Client: The target is the bacterial arsenical resistance operon repressor.

Target sequence: MKTNDAVDIFAALAQDTRLDVFRLLVKAHDPDPSKGGLPAGEIASRMGVAPATLSFHLKELARAGLLVSRKDGRSIIYRVQFEKVAAIANFLLEDCCEGRCGVCVSTSTPQAEAQAQTQTA

Starting minibinder: PSESEVKRIKSRFREKEGEIAEPVIRRVAADSGLEEEVDDEIARKTRRKMRLAKDDIFDIILKELAAKEEEEEQ

Computed backbone of the complex, before any changes:
Amino acid sequence: MKTNDAVDIFAALAQDTRLDVFRLLVKAHDPDPSKGGLPAGEIASRMGVAPATLSFHLKELARAGLLVSRKDGRSIIYRVQFEKVAAIANFLLEDCCEGRCGVCVSTSTPQAEAQAQTQTA
Amino acid sequence: PSESEVKRIKSRFREKEGEIAEPVIRRVAADSGLEEEVDDEIARKTRRKMRLAKDDIFDIILKELAAKEEEEEQ
Repeated sequence: MKTNDAVDIFAALAQDTRLDVFRLLVKAHDPDPSKGGLPAGEIASRMGVAPATLSFHLKELARAGLLVSRKDGRSIIYRVQFEKVAAIANFLLEDCCEGRCGVCVSTSTPQAEAQAQTQTA
Repeated sequence: PSESEVKRIKSRFREKEGEIAEPVIRRVAADSGLEEEVDDEIARKTRRKMRLAKDDIFDIILKELAAKEEEEEQ
């Protein structure tokens, strides 16, 4: 991940509503890609904001790569994109640790593992 | 991860935050169309939000690491 990508992500999160939305989705996060997240209507209800206002902020978060969506029936469920979050965490730790802090986040490719399971199932 | 390792990570995170804080603040100010004098307030609030965002980032990572550790023990 490049410095500009990290700046984009933090700039997207450095707004009160977007930060609160992100935190809400963090609390609702599940490592299983088919679980977790929240429908946009639920997010708007919990945030107490107009749907149009929320839609704008969700688009800004998605442009930064922080959110992904899935269809669940007629609802669209938003959840945090873990791969992007792991990439920014590794970016922030890599320069400090030079890869040797002993706590550098390793993503053993949950996305690829989930795709492989989907192929065989 | 130990509490001591988490604290060390957060401390290093603060150092790295300082390296990217100015570009982030510039981006936020540009998005707001604000004057430079207002930048002190924007800068202070932006740095606070960056810290809060980092806490949430590590919360997700800890959830994923915990799930991975349980999988490995199985």

Consultant: All structures and binding effects here are computed rather than measured.

Client: Is F13M/M50I likely to gain or lose affinity? Binder Phe13, in helix 1, touches target Leu92; Met50, in helix 2, touches target Phe10.

Consultant: Likely to gain, so it becomes the incumbent, the design to build on. Met13 reaches target Leu92 and Leu93, while Ile50 keeps Phe10. Broader hydrophobic contact may help, though neither substitution is isolated.

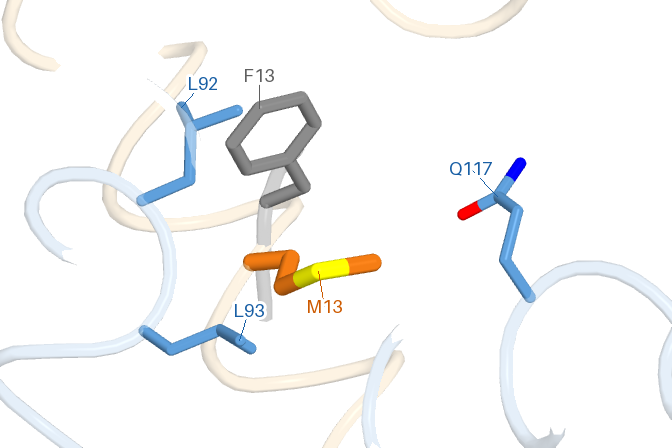
F13M, with the old side chain gray, the new orange, and target Leu92, Leu93 and Gln117 blue. These views use one predicted model apiece and draw its polar contacts as dashes; some don't hold up in repeat predictions, and the text doesn't count them.

Client: How would K10Y/K54H/F58I/K63Y fare? Binder Lys10 has no steady partner; in helix 2, Lys54 touches target Leu92, Phe58 touches Ala89, and Lys63 hydrogen-bonds to the Val26 and Lys27 backbone.

Consultant: Likely far worse than the incumbent. No reliable bound arrangement emerges, so contacts cannot explain why.

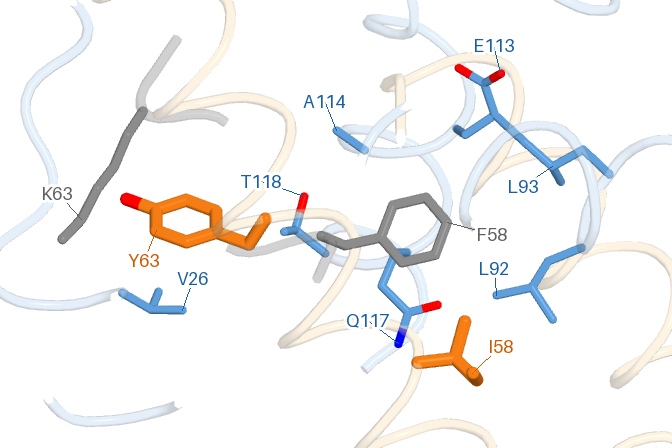
K63Y/F58I laid onto the earlier pose, with target Val26, Leu92 and Leu93.

Client: Is E5L/D56A/E64M/E71A likely to hurt binding? Binder Glu5 and Glu71 lack steady partners. In helix 2, Asp56 touches target Phe22 and salt-bridges Arg23; Glu64 hydrogen-bonds to target His29 and touches Pro31 and Phe82.

Consultant: No, it should help, and it carries forward. The binder shifts: Leu5 meets target Val103, Ala56 keeps Phe22, and Met64 lies against Phe82 and Val105. Added nonpolar packing plausibly outweighs the lost polar bonds.

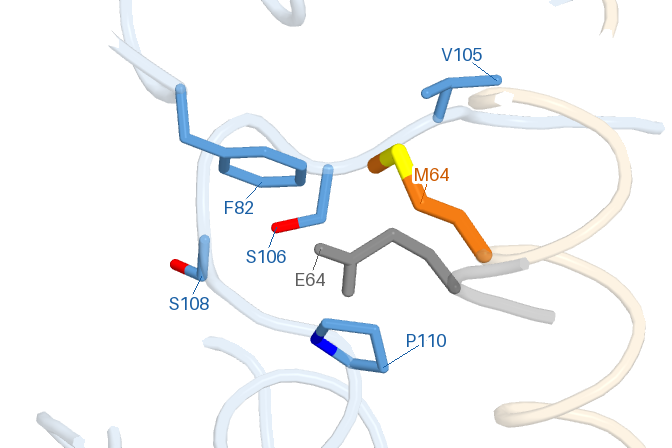
E64M, the old binder laid onto the new pose, with target Phe82 and Val105.

Client: Does L5Y/I9Q/R12Q/A56G gain or lose affinity? In helix 1, Leu5 touches target Val103, Ile9 touches Leu93 and Val103, and Arg12 touches Leu93 and Cys96 and salt-bridges Asp95. Ala56 meets target Phe22.

Consultant: It likely loses. The pose moves, Gln9 meets target Cys96, and the other new residues only graze the surface, suggesting poorer hydrophobic packing.

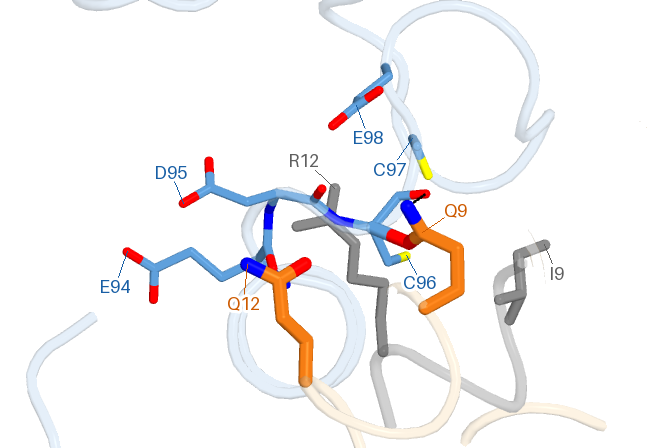
R12Q/I9Q, the old binder laid onto the new pose, with target Glu94, Asp95 and Cys96.

Client: Were the binder to carry E72A, how would it fare? Its Glu72, late in helix 2, makes no lasting contact.

Consultant: Likely on par with the incumbent, which stays. Alanine makes none either.

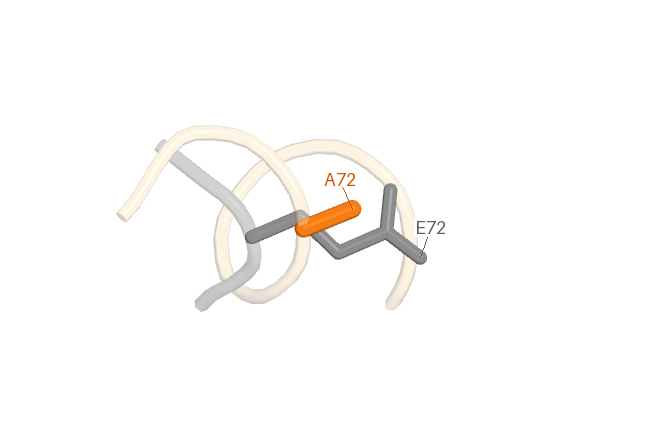
E72A, with no target residue close enough to draw.

Client: Would R12K hurt? Binder Arg12 rests against target Leu93 and Cys96 and pairs with Asp95.

Consultant: No, binding probably stays the same, and Arg12 remains. Lysine keeps the packing without the salt bridge, suggesting that bridge is dispensable.

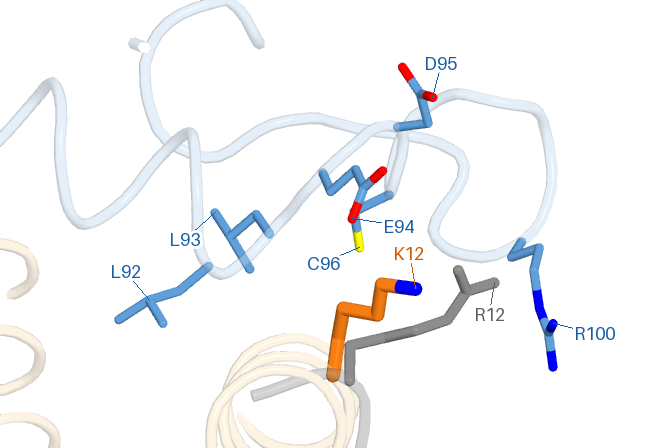
R12K, with target Leu93, Asp95 and Cys96.

Client: Assess I9M. Binder Ile9 lies against target Leu93 and Val103.

Consultant: Likely to gain affinity, making it the incumbent. Met9 keeps only Leu93, while across the interface binder Ile57 gains target Val85, Ile60 gains His29 and Val80, and some other contacts disappear. Flexible methionine may let the helices settle better.

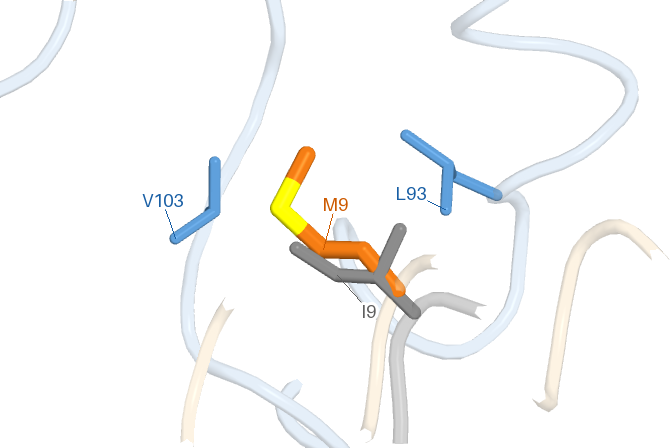
I9M, with target Leu93 and Val103.

Client: How would K16L compare? Binder Lys16, in helix 1, touches target Phe91 and Leu92 and salt-bridges Glu94.

Consultant: Likely far worse than the incumbent. Leu16 retains only Phe91, the binder shifts, and its Met13 loses target Leu93. This spot beside an acidic residue may need a polar side chain.

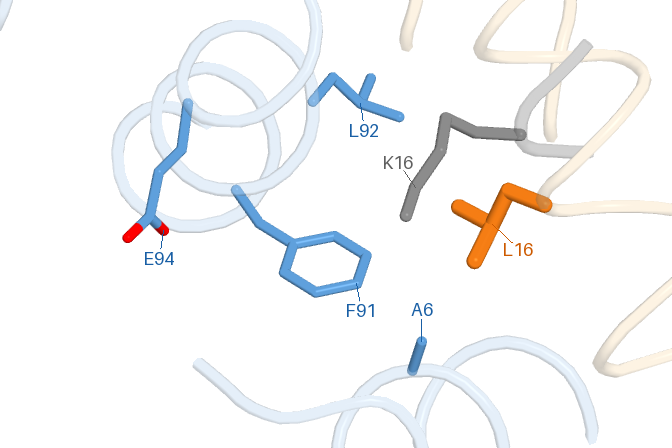
K16L, with target Phe91, Leu92 and Glu94.

Client: Is K10R/K16R/E17A/I60L likely to hurt? Binder Lys10 lacks a partner, Lys16 contacts target Phe91, Leu92 and Glu94, and Glu17 grazes Leu92. In helix 2, Ile60 touches target His29, Val80 and Phe82.

Consultant: No, it should help, and becomes the incumbent. Arg16 keeps lysine's contacts and adds a hydrogen bond to the target's Phe91 backbone. Leu60 sits among target Val26, His29, Phe82 and Val85. Either could explain the gain; this trial cannot separate them.

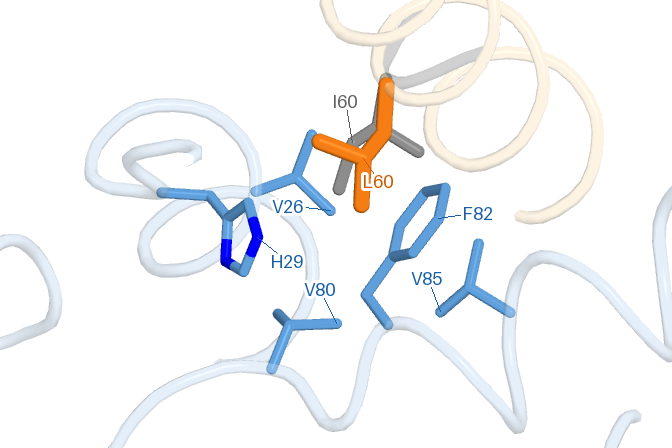
I60L, with target Val26, His29, Val80, Phe82 and Val85.

Client: Does I20L/L52I gain or lose affinity? Ile20, in helix 1, touches target Phe10 and Phe91; Leu52, in helix 2, touches target Leu19.

Consultant: Likely neither, so the incumbent stays. Both keep their partners, and Ile52 adds target Arg23. These similar side chains seem interchangeable here.

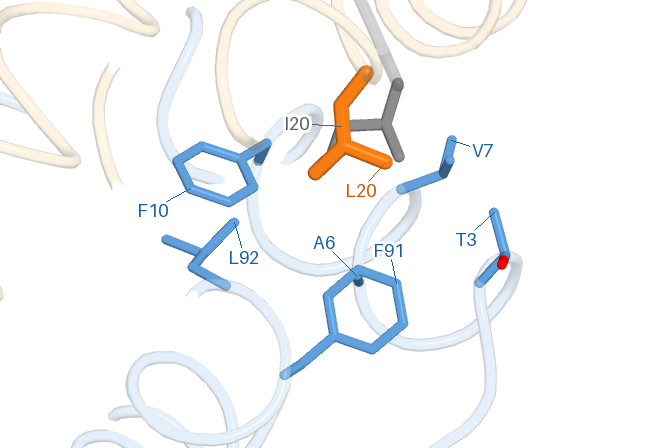
I20L, with target Phe10 and Phe91.

Client: How would I20L/K63R fare? Binder Ile20 touches those same aromatic rings, and Lys63 hydrogen-bonds to the target's His29 backbone.

Consultant: Likely on par, and it is not kept. Leu20 holds both rings and Arg63 bonds to the target's Val26 backbone instead, apparently an even trade.

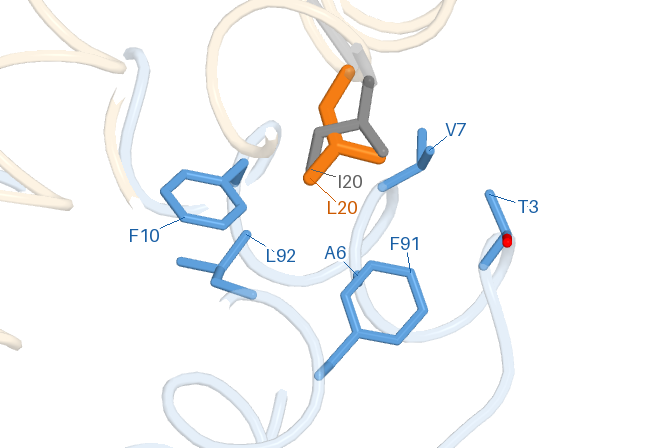
I20L, with target Val7, Phe10 and Phe91.

Client: Would L5F/V28Q/L60V/K68R hurt? In helix 1, Leu5 touches target Cys101 and Val103, and Val28 touches Ala11. Binder Leu60 occupies the patch around target His29; Lys68 has no steady partner.

Consultant: Yes, it likely hurts. Phe5 loses target Cys101 and Val60 loses His29. Lost packing may outweigh Gln28's new hydrogen bonds to the target's Ala11 and Ala14 backbone.

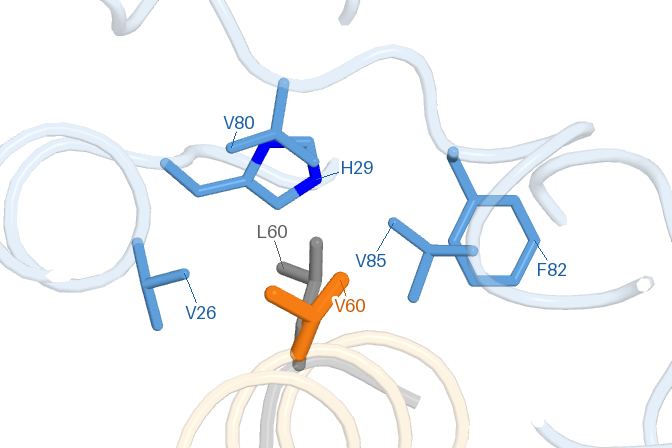
L60V, with target Val26, His29, Phe82 and Val85.

Client: Assess R16S/T46I/K63L/E72Y. Binder Arg16 engages target Phe91, Leu92 and Glu94. In helix 2, Thr46 grazes target Ala14, Lys63 bonds to His29, and Glu72 brushes Glu113.

Consultant: Affinity probably holds, and the incumbent stays. Ser16 hydrogen-bonds to the target's Leu92 backbone, Leu63 touches His29, and Tyr72 reaches Gln117. A polar bond may suffice at position 16, although the other substitutions could be compensating.

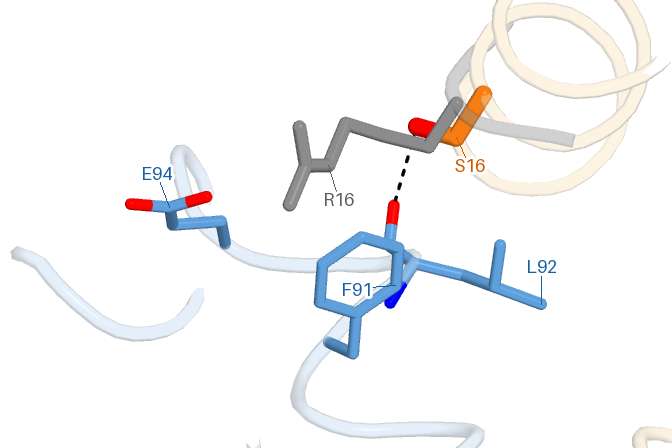
R16S, with target Phe91, Leu92 and Glu94.

Client: How would R12Q/R16G/I20L/K63Q compare? Binder Arg12 and Arg16 pair with target Asp95 and Glu94, Ile20 touches Phe10 and Phe91, and Lys63 bonds to His29.

Consultant: Likely worse than the incumbent. Leu20 keeps its partners and Gln63 bonds to target Val26, but both salt bridges vanish and Gly16 hardly reaches target Leu92. Losing packing and polar bonds together at position 16 is a plausible cause.

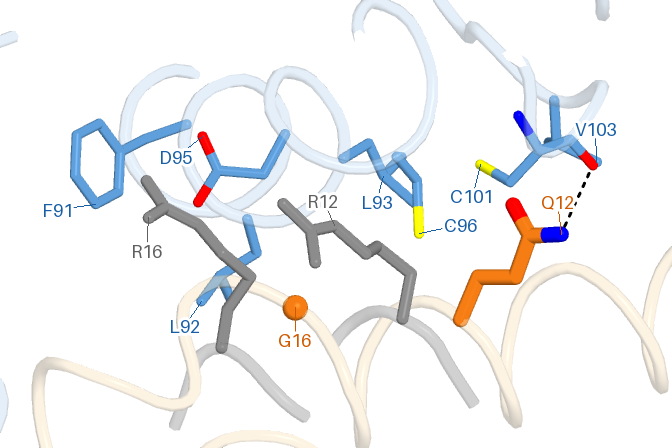
R12Q/R16G, with target Phe91, Leu92, Leu93 and Asp95.

Client: Is K49Q/E72A likely to hurt? Binder Lys49, in helix 2, touches target Ala14, Gln15 and Leu19 and salt-bridges Asp16; Glu72 brushes target Glu113.

Consultant: No, binding probably stays the same, as does the incumbent. Gln49 hydrogen-bonds to target Asp16 while binder Lys45 takes over the salt bridge, which may compensate.

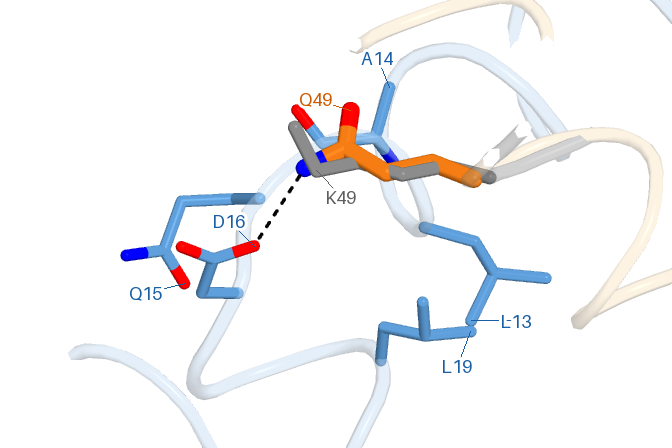
K49Q, with target Ala14, Gln15, Asp16 and Leu19.

Client: Does K63R alone gain or lose affinity? Binder Lys63 bonds to the target's His29 backbone.

Consultant: Likely neither, so lysine remains. Arg63 bonds to the target's Val26 backbone, seemingly an equivalent partner.

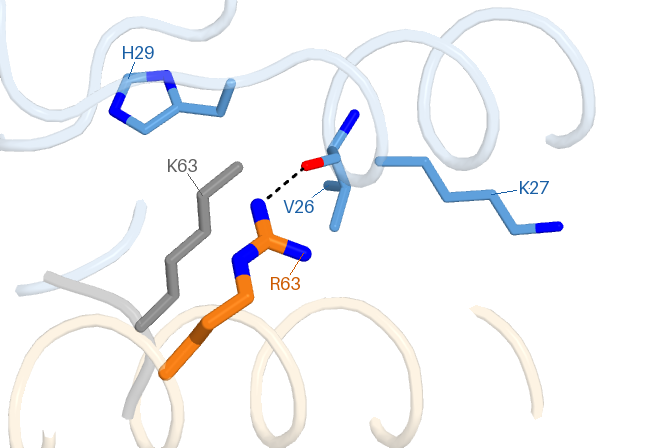
K63R, with target Val26, Lys27 and His29.

Client: Which design comes out best?

Consultant: The one carrying E5L/I9M/K10R/F13M/K16R/E17A/M50I/D56A/I60L/E64M/E71A. It is predicted to bind far better than the start, with a confidently modelled interface.

Final sequence: PSESLVKRMRSRMRERAGEIAEPVIRRVAADSGLEEEVDDEIARKTRRKIRLAKDAIFDLILKMLAAKEEAEEQ

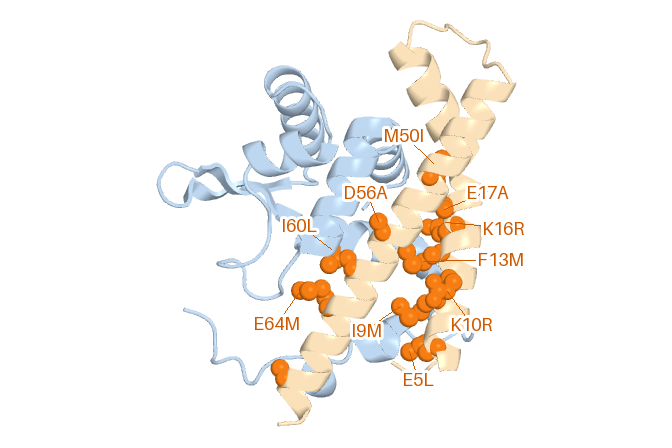
The final complex, target pale blue and binder pale orange, with side chains that differ from the start as orange spheres.

Client: What does this target want from a binder?

Consultant: The predictions favor a hydrophobic face spanning both helices. Binder Leu5, Met9 and Met13 cover target Leu92, Leu93 and Val103. Binder Ile20, Val24, Ile50, Ala53 and Ile57 surround target Phe10, while binder Ala56, Leu60 and Met64 cover target Phe22, His29 and Phe82. Among the gains, only Met9's is isolated.

They also favor a polar residue at binder position 16, with arginine offering packing, a backbone hydrogen bond and a salt bridge. Positions 20, 49, 52, 63 and 72 tolerate some variation. The predictions argue against leucine at 16 and, less certainly because those substitutions come in groups, against glycine at 16 or 56, glutamine at 9 or 12, aromatics at 5 and valine at 60. They also strongly disfavor the combination K10Y/K54H/F58I/K63Y.